CutA is a small bacterial protein associated with tolerance to divalent metal ions. The site considered here is formed mainly by two of its helices and the loop that follows the first.

The target sequence: MVMTTCGTPEEADHIAAALVEWKLAACVQKVRISSTYMWEGRVHHDDEVLLLIKSSTDRVPAVSDTIRSLHSYDLPEIIEVPITGGDPDYLEWIGRMTHPD

The starting design, a helical minibinder of 94 residues: SEEERRRREEEILRRMREYVEEAMRAARRGDREAVARALAQAMDELNDNYRELSEAARERLRRFVKIMHEINIKGMPDDDELRRLLREAMEVLQ

The predicted pose of the binder on its target:
């Protein structure tokens, strides 16, 4: 799984659609979040959208580069979270959607 | 060998150029569905062979990906804008 955060719902929608259309993700879930962080010596509070990107392990480098290409932030959050298990039929579906033959 | 890797990389780029050329031909005849299919094939070529690309090629192709995204965001732009974007995409693949 790859996680990234967008500043607007519109950007989140565009990135999610691109990832699915380009077979880089089987599913992208979007979650509204509140973020608190230090940036340039100040504490910021922003509403953001978290993307939970379900993809196969071999696609992850391409997913990360695509996010980096499309993201408006200079330093986008791009974090890999390994899926250590799950329902076999669901995990197989992820593989099919990211490797259509 | 490094020579074999470079040859495979150039073959990937060549096939991507062929798909973009097909998209350009489809754009001239106003066939929006054929443009979309050809560009999807170019993206498939890139993503299916991503691990065979050098870091230099991957960095260069980030601009290609951004152009493809711009086409998608606009919901297939008008003829002049589409032709401009396809020309820019071809330049990246040279």
């Amino acid at each position: 799984m790859v996680m990234t955060t967008c500043g607007t719902p519109e950007e989140a929608d565009h990135i999610a659609a691109a990832l699915v259309e380009w077979k880089l993700a089987a599913c992208v879930q979007k979650v509204r979040i509140s973020s608190t962080y230090m940036w340039e010596g100040r504490v910021h509070h922003d509403d953001e959208v978290l993307l939970l990107i379900k993809s196969s392990t071999d696609r992850v480098p391409a997913v990360s580069d695509t996010i980096r290409s499309l993201h408006s932030y200079d330093l986008p959050e791009i974090i890999e979270v390994p899926i250590t298990g799950g329902d076999p039929d669901y995990l197989e579906w992820i593989g099919r959607m990211t490797h259509p033959d | 060998s490094e020579e074999e890797r470079r040859r495979r990389e150039e073959e990937i780029l060549r096939r991507m150029r062929e798909y973009v050329e097909e998209a350009m031909r489809a754009a001239r005849r106003g066939d929006r569905e054929a443009v979309a299919r050809a560009l999807a094939q170019a993206m498939d070529e890139l993503n299916d062979n991503y691990r065979e690309l050098s870091e230099a090629a991957r960095e260069r192709l980030r601009r290609f990906v951004k152009i493809m995204h711009e086409i998608n965001i606009k919901g297939m732009p008008d003829d002049d804008e589409l032709r401009r974007l396809l020309r820019e995409a071809m330049e990246v693949l040279q």

Every structure here is computed, and each change in binding reflects how a predictive model rates that variant's interface, with nothing measured.

At the outset, the binder's second helix meets the target's Trp22, Lys23 and Leu24, along with the stretch from Arg59 to Asp65. Its third helix reaches the target's His14, Trp22, Asp65, Ser69 and Leu70. Each candidate edits the parent sequence, meaning the best binder up to that point.

## Candidate 1

Y50N/R51E is expected to make little difference, so the parent sequence stays. On the binder's second helix, Asn50 keeps the tyrosine's hydrogen bond to the target's Asp65 and still rests on Pro61 and Ala62, while Glu51 settles against the target's Pro61. The binder's Arg58 replaces Arg62 as the salt-bridge partner of that aspartate, so losses and gains may cancel.

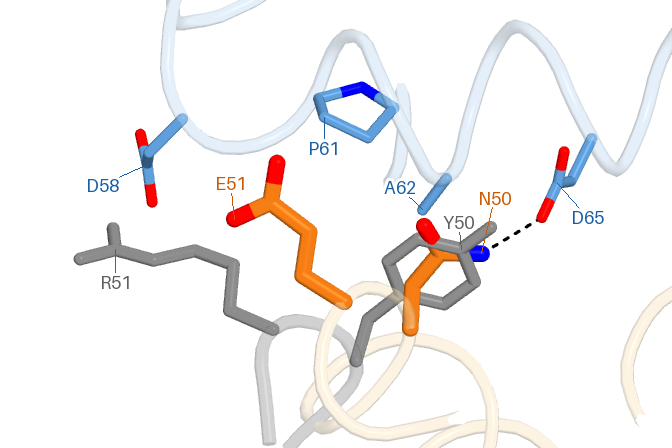
Y50N/R51E beside the target's Asp58, Pro61, Ala62 and Asp65, with old side chains gray, new ones orange and target residues blue. Throughout, dashed lines are the polar contacts of just the one model drawn; the discussion ignores those that don't recur across predictions.

## Candidate 2

M43A/R58N/K66M is disfavored by the calculation, which finds no reliable placement for the binder. In the parent sequence, Arg58 and Lys66 only graze the target, whereas Met43 lies against the target's Trp22. Shrinking that methionine is the likeliest cause, though the edits are not separated.

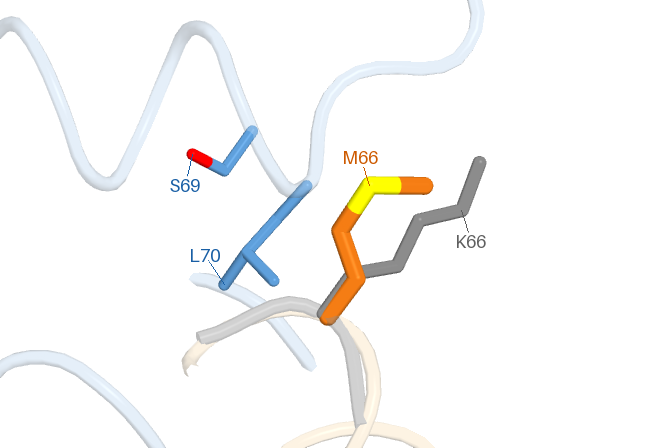
K66M, overlaid on the earlier design's pose, near the target's Ser69 and Leu70.

## Candidate 3

The calculation is indifferent to D44Q/K66Q, and neither edit is kept. The binder's Asp44 gives up its salt bridge to the target's Lys23, while Gln66 gains a hydrogen bond to the backbone of the target's Ser69. Either one offsets the other, or neither matters much.

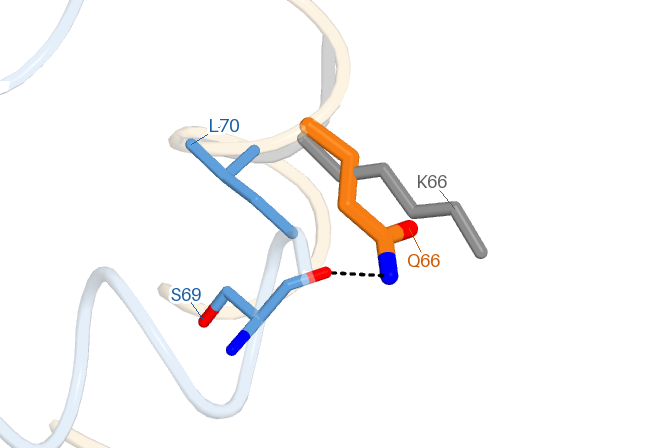
K66Q beside the target's Ser69 and Leu70.

## Candidate 4

M68R is expected to hurt. Met68, on the binder's third helix, lies against the target's Trp22, and with arginine there the binding pose becomes uncertain. A charged group may be hard to accommodate in this greasy spot.

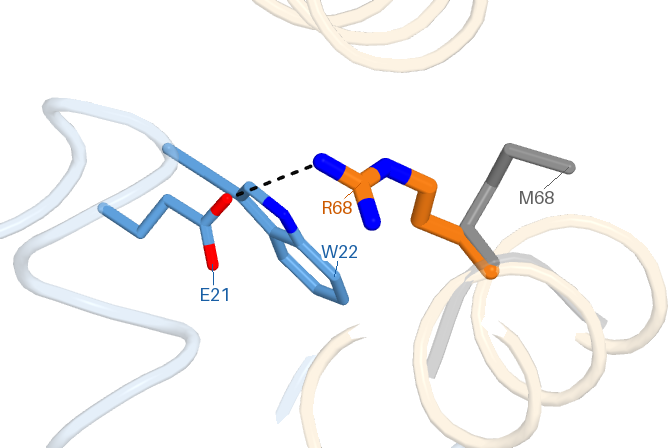
M68R near the target's Glu21 and Trp22.

## Candidate 5

N47F/Y50F is favored by the calculation and becomes the parent sequence. The binder's Asn47 touched the target's Leu24; Phe47 adds Trp22 and Ala62 while keeping the hydrogen bond to the Arg59 backbone. The binder's Phe50 loses the hydroxyl that bonded to the target's Asp65 but keeps its packing. Filling a nonpolar hollow from position 47 plausibly explains the gain, although either edit could contribute.

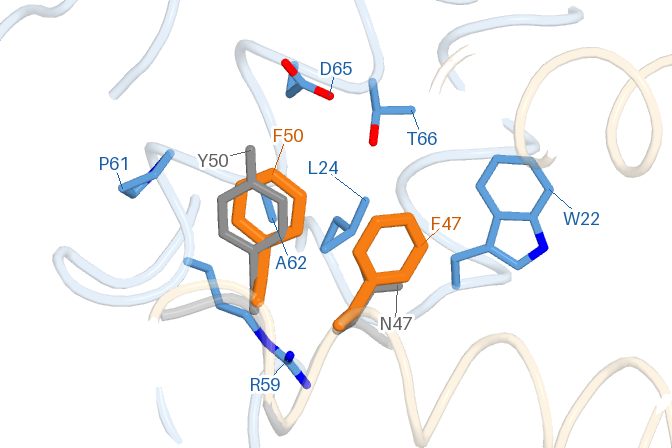
N47F/Y50F among the target's Trp22, Leu24, Arg59, Pro61, Ala62, Asp65 and Thr66.

## Candidate 6

D48E/R62Y/K66Y is expected to hurt badly, and no dependable pose emerges. The binder's Asp48 and Arg62 had formed salt bridges with the target's Arg59 and Asp65, respectively. Glutamate keeps the first charge at a longer reach, but tyrosine removes the second. The two new rings may also crowd the binder's third helix where it passes the target's Ser69.

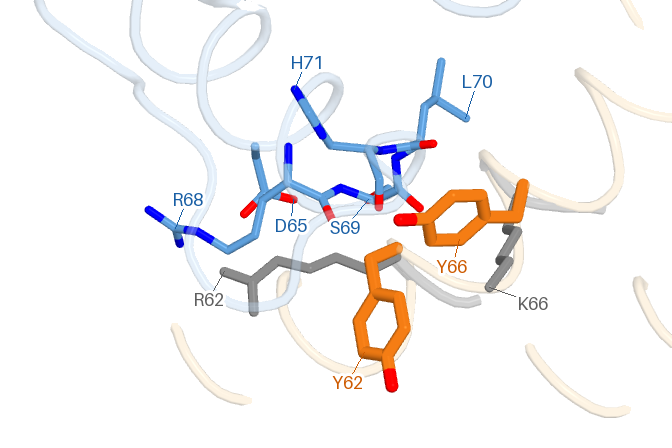
R62Y/K66Y, overlaid on the earlier design's pose, near the target's Asp65, Arg68, Ser69, Leu70 and His71.

## Candidate 7

H69Y is expected to help, and it is carried forward. Like histidine, the binder's Tyr69 sits against the target's His14 and Leu70. The new contacts come a helical turn away, where the binder's Ile73 now reaches the target's Ala17, Ala18 and Glu21. The larger, less polar ring seems to seat this end of the helix better.

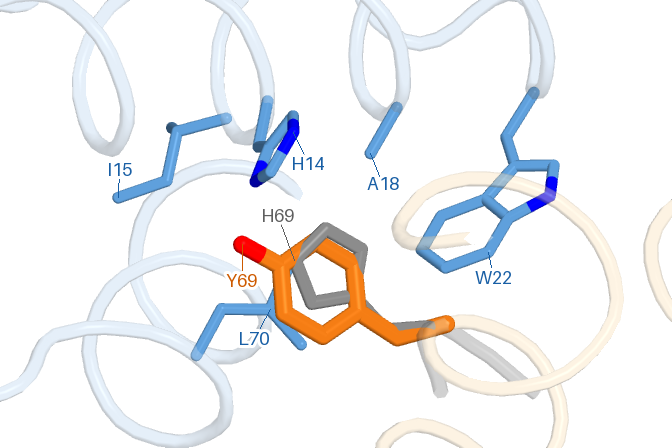
H69Y beside the target's His14, Ile15, Ala18, Trp22 and Leu70.

## Candidate 8

The calculation favors A36R/N72Q, and both edits join the parent sequence. Neither binder position had a lasting contact with the target. Gln72, one carbon longer than asparagine, now makes a hydrogen bond to the target's Trp22, while Arg36 has no consistent partner in this structure. The extra reach is the visible explanation, but it is not tested alone.

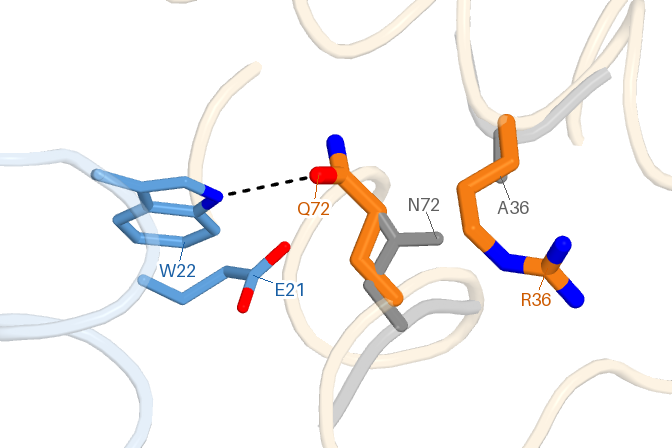
A36R/N72Q near the target's Glu21 and Trp22.

## Candidate 9

F47W/I73M is expected to hurt, so it is dropped. The binder's Trp47 keeps the phenylalanine's partners. Its Met73 shifts off the target's His14 and Ala17 toward Trp22, while its Met68 and Lys74 lose their contacts with the target's Trp22 and His14, respectively. Either the bulkier ring or the loss of isoleucine's branched shape could be disturbing the fit.

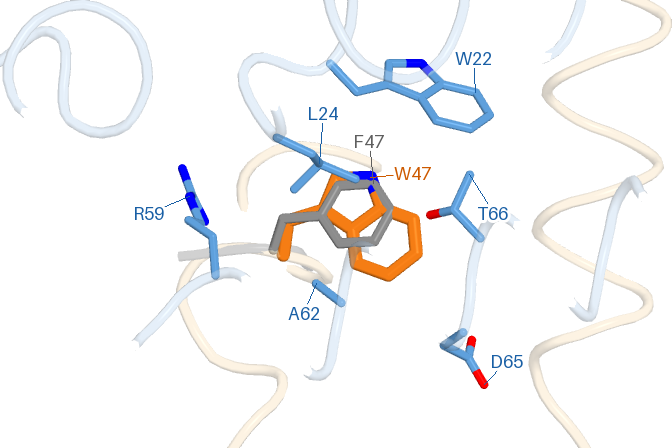
F47W among the target's Trp22, Leu24, Arg59, Ala62, Asp65 and Thr66.

## Candidate 10

A40L/L46I/R51N is favored by the calculation and gives the next parent sequence. All three lie on the binder's second helix. Asn51 replaces loose packing on the target's Asp58 with a hydrogen bond to its backbone, Leu40 brushes the target's Glu21 and Trp22, and Ile46 stays out of the interface.

Elsewhere, the binder's Arg36 now forms a salt bridge with the target's Glu21, and its Tyr69 touches the target's Trp22 as its Met68 moves off. The benefit may come from this wider settling.

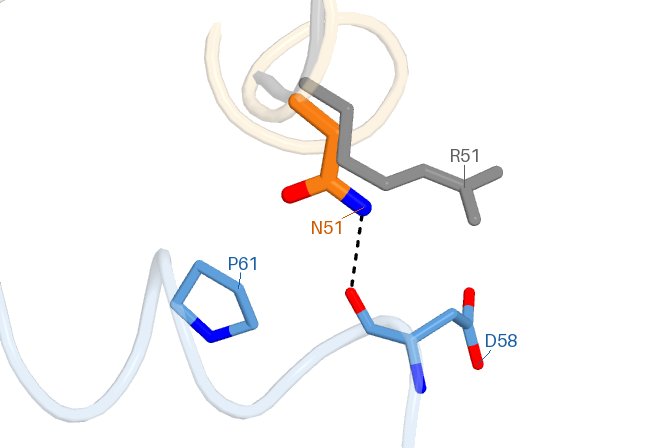
R51N beside the target's Asp58 and Pro61.

## Candidate 11

The calculation strongly disfavors F47H/R62Q. The binder's His47, smaller and more polar than phenylalanine, no longer reaches the target's Ala62. Its Gln62 offers the target's Asp65 a neutral hydrogen bond in place of a salt bridge. Both edits may weaken the predicted grip, and the binder's Tyr69 also slips off the target's Trp22.

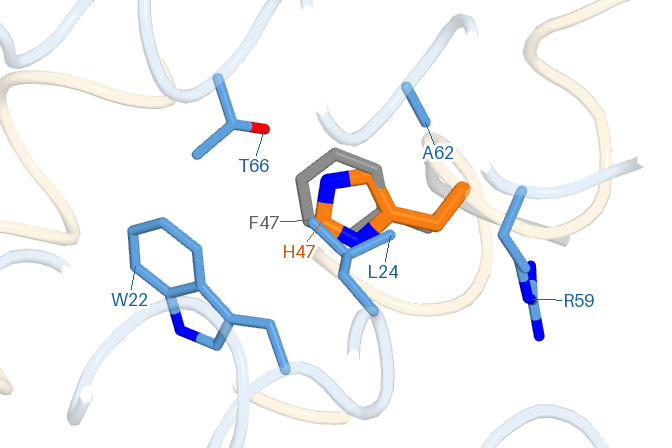
F47H beside the target's Trp22, Leu24, Arg59, Ala62 and Thr66.

## Candidate 12

F47N/F50H is expected to hurt a great deal. Back as asparagine, binder position 47 loses the target's Trp22 and Ala62, and the binder's Asn51 loses its hydrogen bond. The binder's His50 does bond to the target's Asp65, but that apparently cannot make up for the lost nonpolar packing.

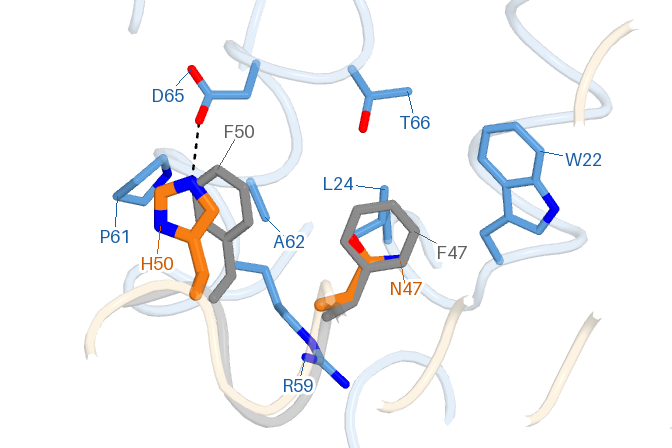
F47N/F50H among the target's Trp22, Leu24, Arg59, Pro61, Ala62, Asp65 and Thr66.

## Candidate 13

L40Y/F47D/Y69V is heavily disfavored, with no convincing pose. The binder loses two rings that flanked the target's Trp22, one to a charged aspartate and one to a short valine, while position 40 grows bulkier. Burying a charge at position 47 would probably be costly, but the blame cannot be divided here.

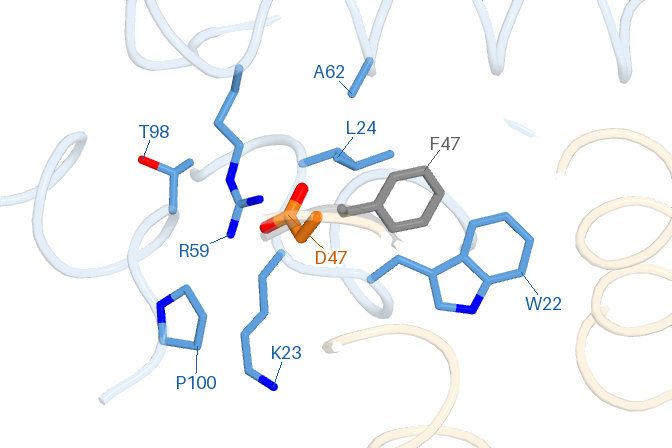
F47D, overlaid on the earlier design's pose, near the target's Trp22, Lys23, Leu24, Arg59, Ala62, Thr98 and Pro100.

## Candidate 14

On its own, L40Y is expected to hurt. The binder's Tyr40 presses on the target's Glu21 and Trp22 more than leucine did, and hydrogen bonds to the glutamate. However, the binder's Arg36 loses its salt bridge to that same residue, so the added contact seems to displace a more useful one.

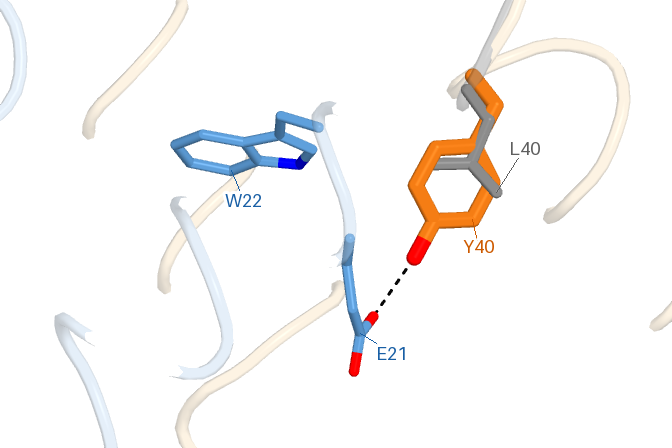
L40Y beside the target's Glu21 and Trp22.

## Candidate 15

M43Q is strongly disfavored by the calculation. The binder's Gln43 still touches the target's Trp22, but with a polar amide where methionine offered a greasy tip. Neighboring contacts fray too: the binder's Arg36 and Ile73 leave the target's Glu21, and its Phe47 leaves the target's Ala62. Since the side chains are similar in length, nonpolar character appears to be what counts.

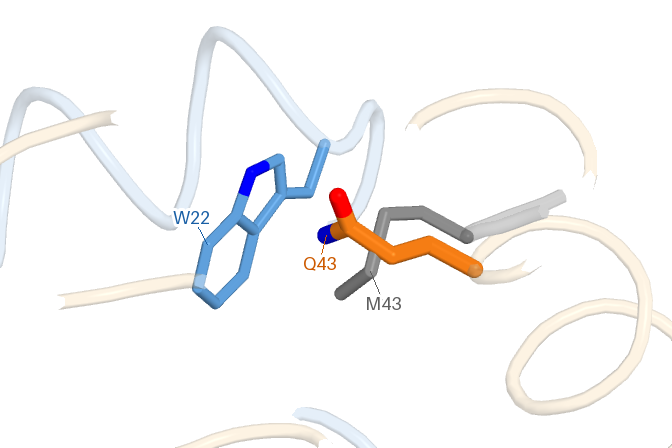
M43Q against the target's Trp22.

## Candidate 16

A large setback is expected from L40M/F47I/Y69R. The binder's Met40 touches the target's Trp22, but Ile47 reaches neither that tryptophan nor Ala62. The binder's Arg69 bonds to the backbone of the target's Leu70 while abandoning His14, Ala18 and Trp22. Other binder side chains move onto the tryptophan, yet they seem poor substitutes for the two rings.

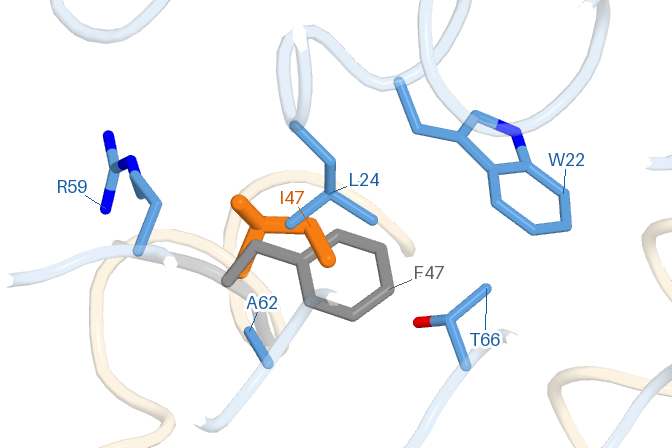
F47I among the target's Trp22, Leu24, Arg59, Ala62 and Thr66.

## Candidate 17

Y69F is neither favored nor disfavored, so tyrosine stays. The binder's Phe69 covers the same target residues: His14, Ala18, Trp22 and Leu70. This suggests that the ring does the work and the hydroxyl is dispensable.

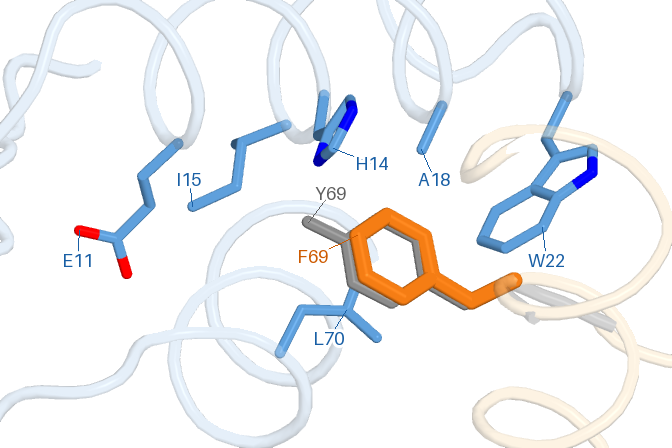
Y69F near the target's Glu11, His14, Ile15, Ala18, Trp22 and Leu70.

## Candidate 18

Y69T/I73N is expected to hurt severely. The binder's Thr69 falls short of the target's Ala18, and Asn73 keeps His14 but loses Ala17, Ala18 and Glu21. Small polar side chains probably leave this face of the target's first helix poorly covered.

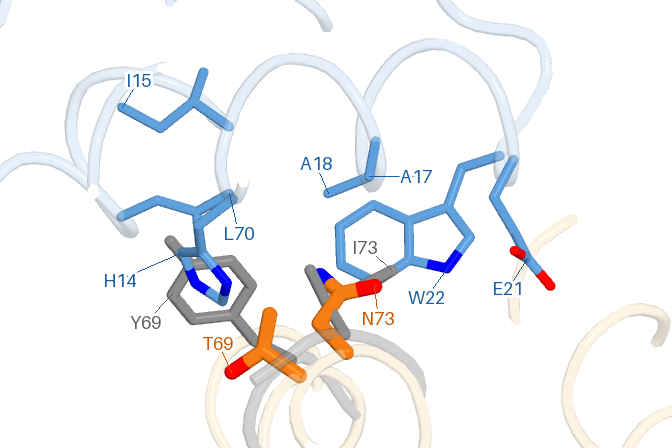
Y69T/I73N beside the target's His14, Ile15, Ala17, Ala18, Glu21, Trp22 and Leu70.

## Candidate 19

The calculation disfavors R36A/F47N. Alanine at binder position 36 removes the salt bridge to the target's Glu21. The binder's Asn47 gains a hydrogen bond to the backbone of the target's Trp22, but loses its packing on that residue and Ala62. The penalty is milder than for F47N/F50H, which hints that the binder's Phe50 also contributes.

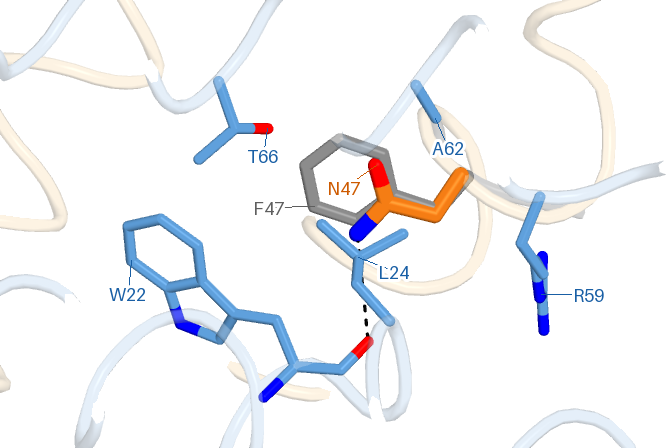
F47N beside the target's Trp22, Leu24, Arg59, Ala62 and Thr66.

## What the target asks of a binder

The best design is candidate 10, which carries A36R/A40L/L46I/N47F/Y50F/R51N/H69Y/N72Q. The calculation favors it over the start by a wide margin and places it on the target with confidence.

Its sequence: SEEERRRREEEILRRMREYVEEAMRAARRGDREAVRRALLQAMDEIFDNFNELSEAARERLRRFVKIMYEIQIKGMPDDDELRRLLREAMEVLQ

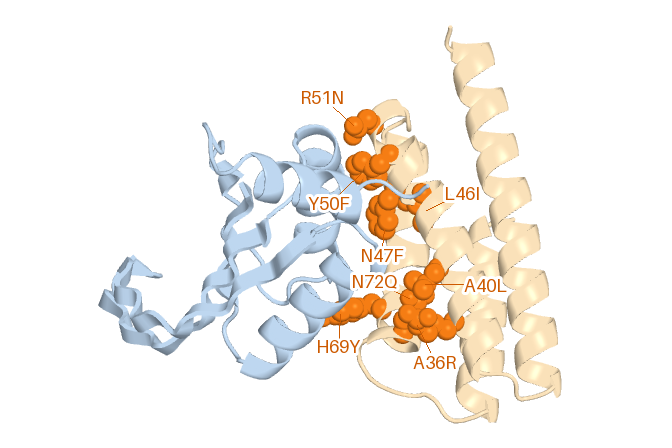
The whole final complex, with the target pale blue, the binder pale orange and side chains that differ from the start as orange spheres.

The predictions favor a nonpolar collar around the target's Trp22, built from the binder's Met43, Phe47, Val65 and a tyrosine or phenylalanine at 69. Single edits support methionine at 43 and a benzene-type ring at 69. Phenylalanine at 47 is always changed in company, but every candidate that replaces it fares worse. On either side, the binder's Ile73 covers the target's helix around Ala18, and its Phe50 covers the target's Pro61 and Ala62.

Polar contacts line the rim of the favored design. The binder's Arg36, Asp48 and Arg62 pair with the target's Glu21, Arg59 and Asp65, respectively, while its Asn51 and Gln72 hydrogen bond to the target's Asp58 backbone and Trp22. Their individual worth is less certain, and the bridge from the binder's Asp44 to the target's Lys23 looks replaceable.

The predictions argue against polar or small side chains at binder positions 43, 47, 69 and 73, against arginine at 68, and against tyrosine at 40. On this target, an extra hydrogen bond is not expected to repay the loss of close nonpolar packing.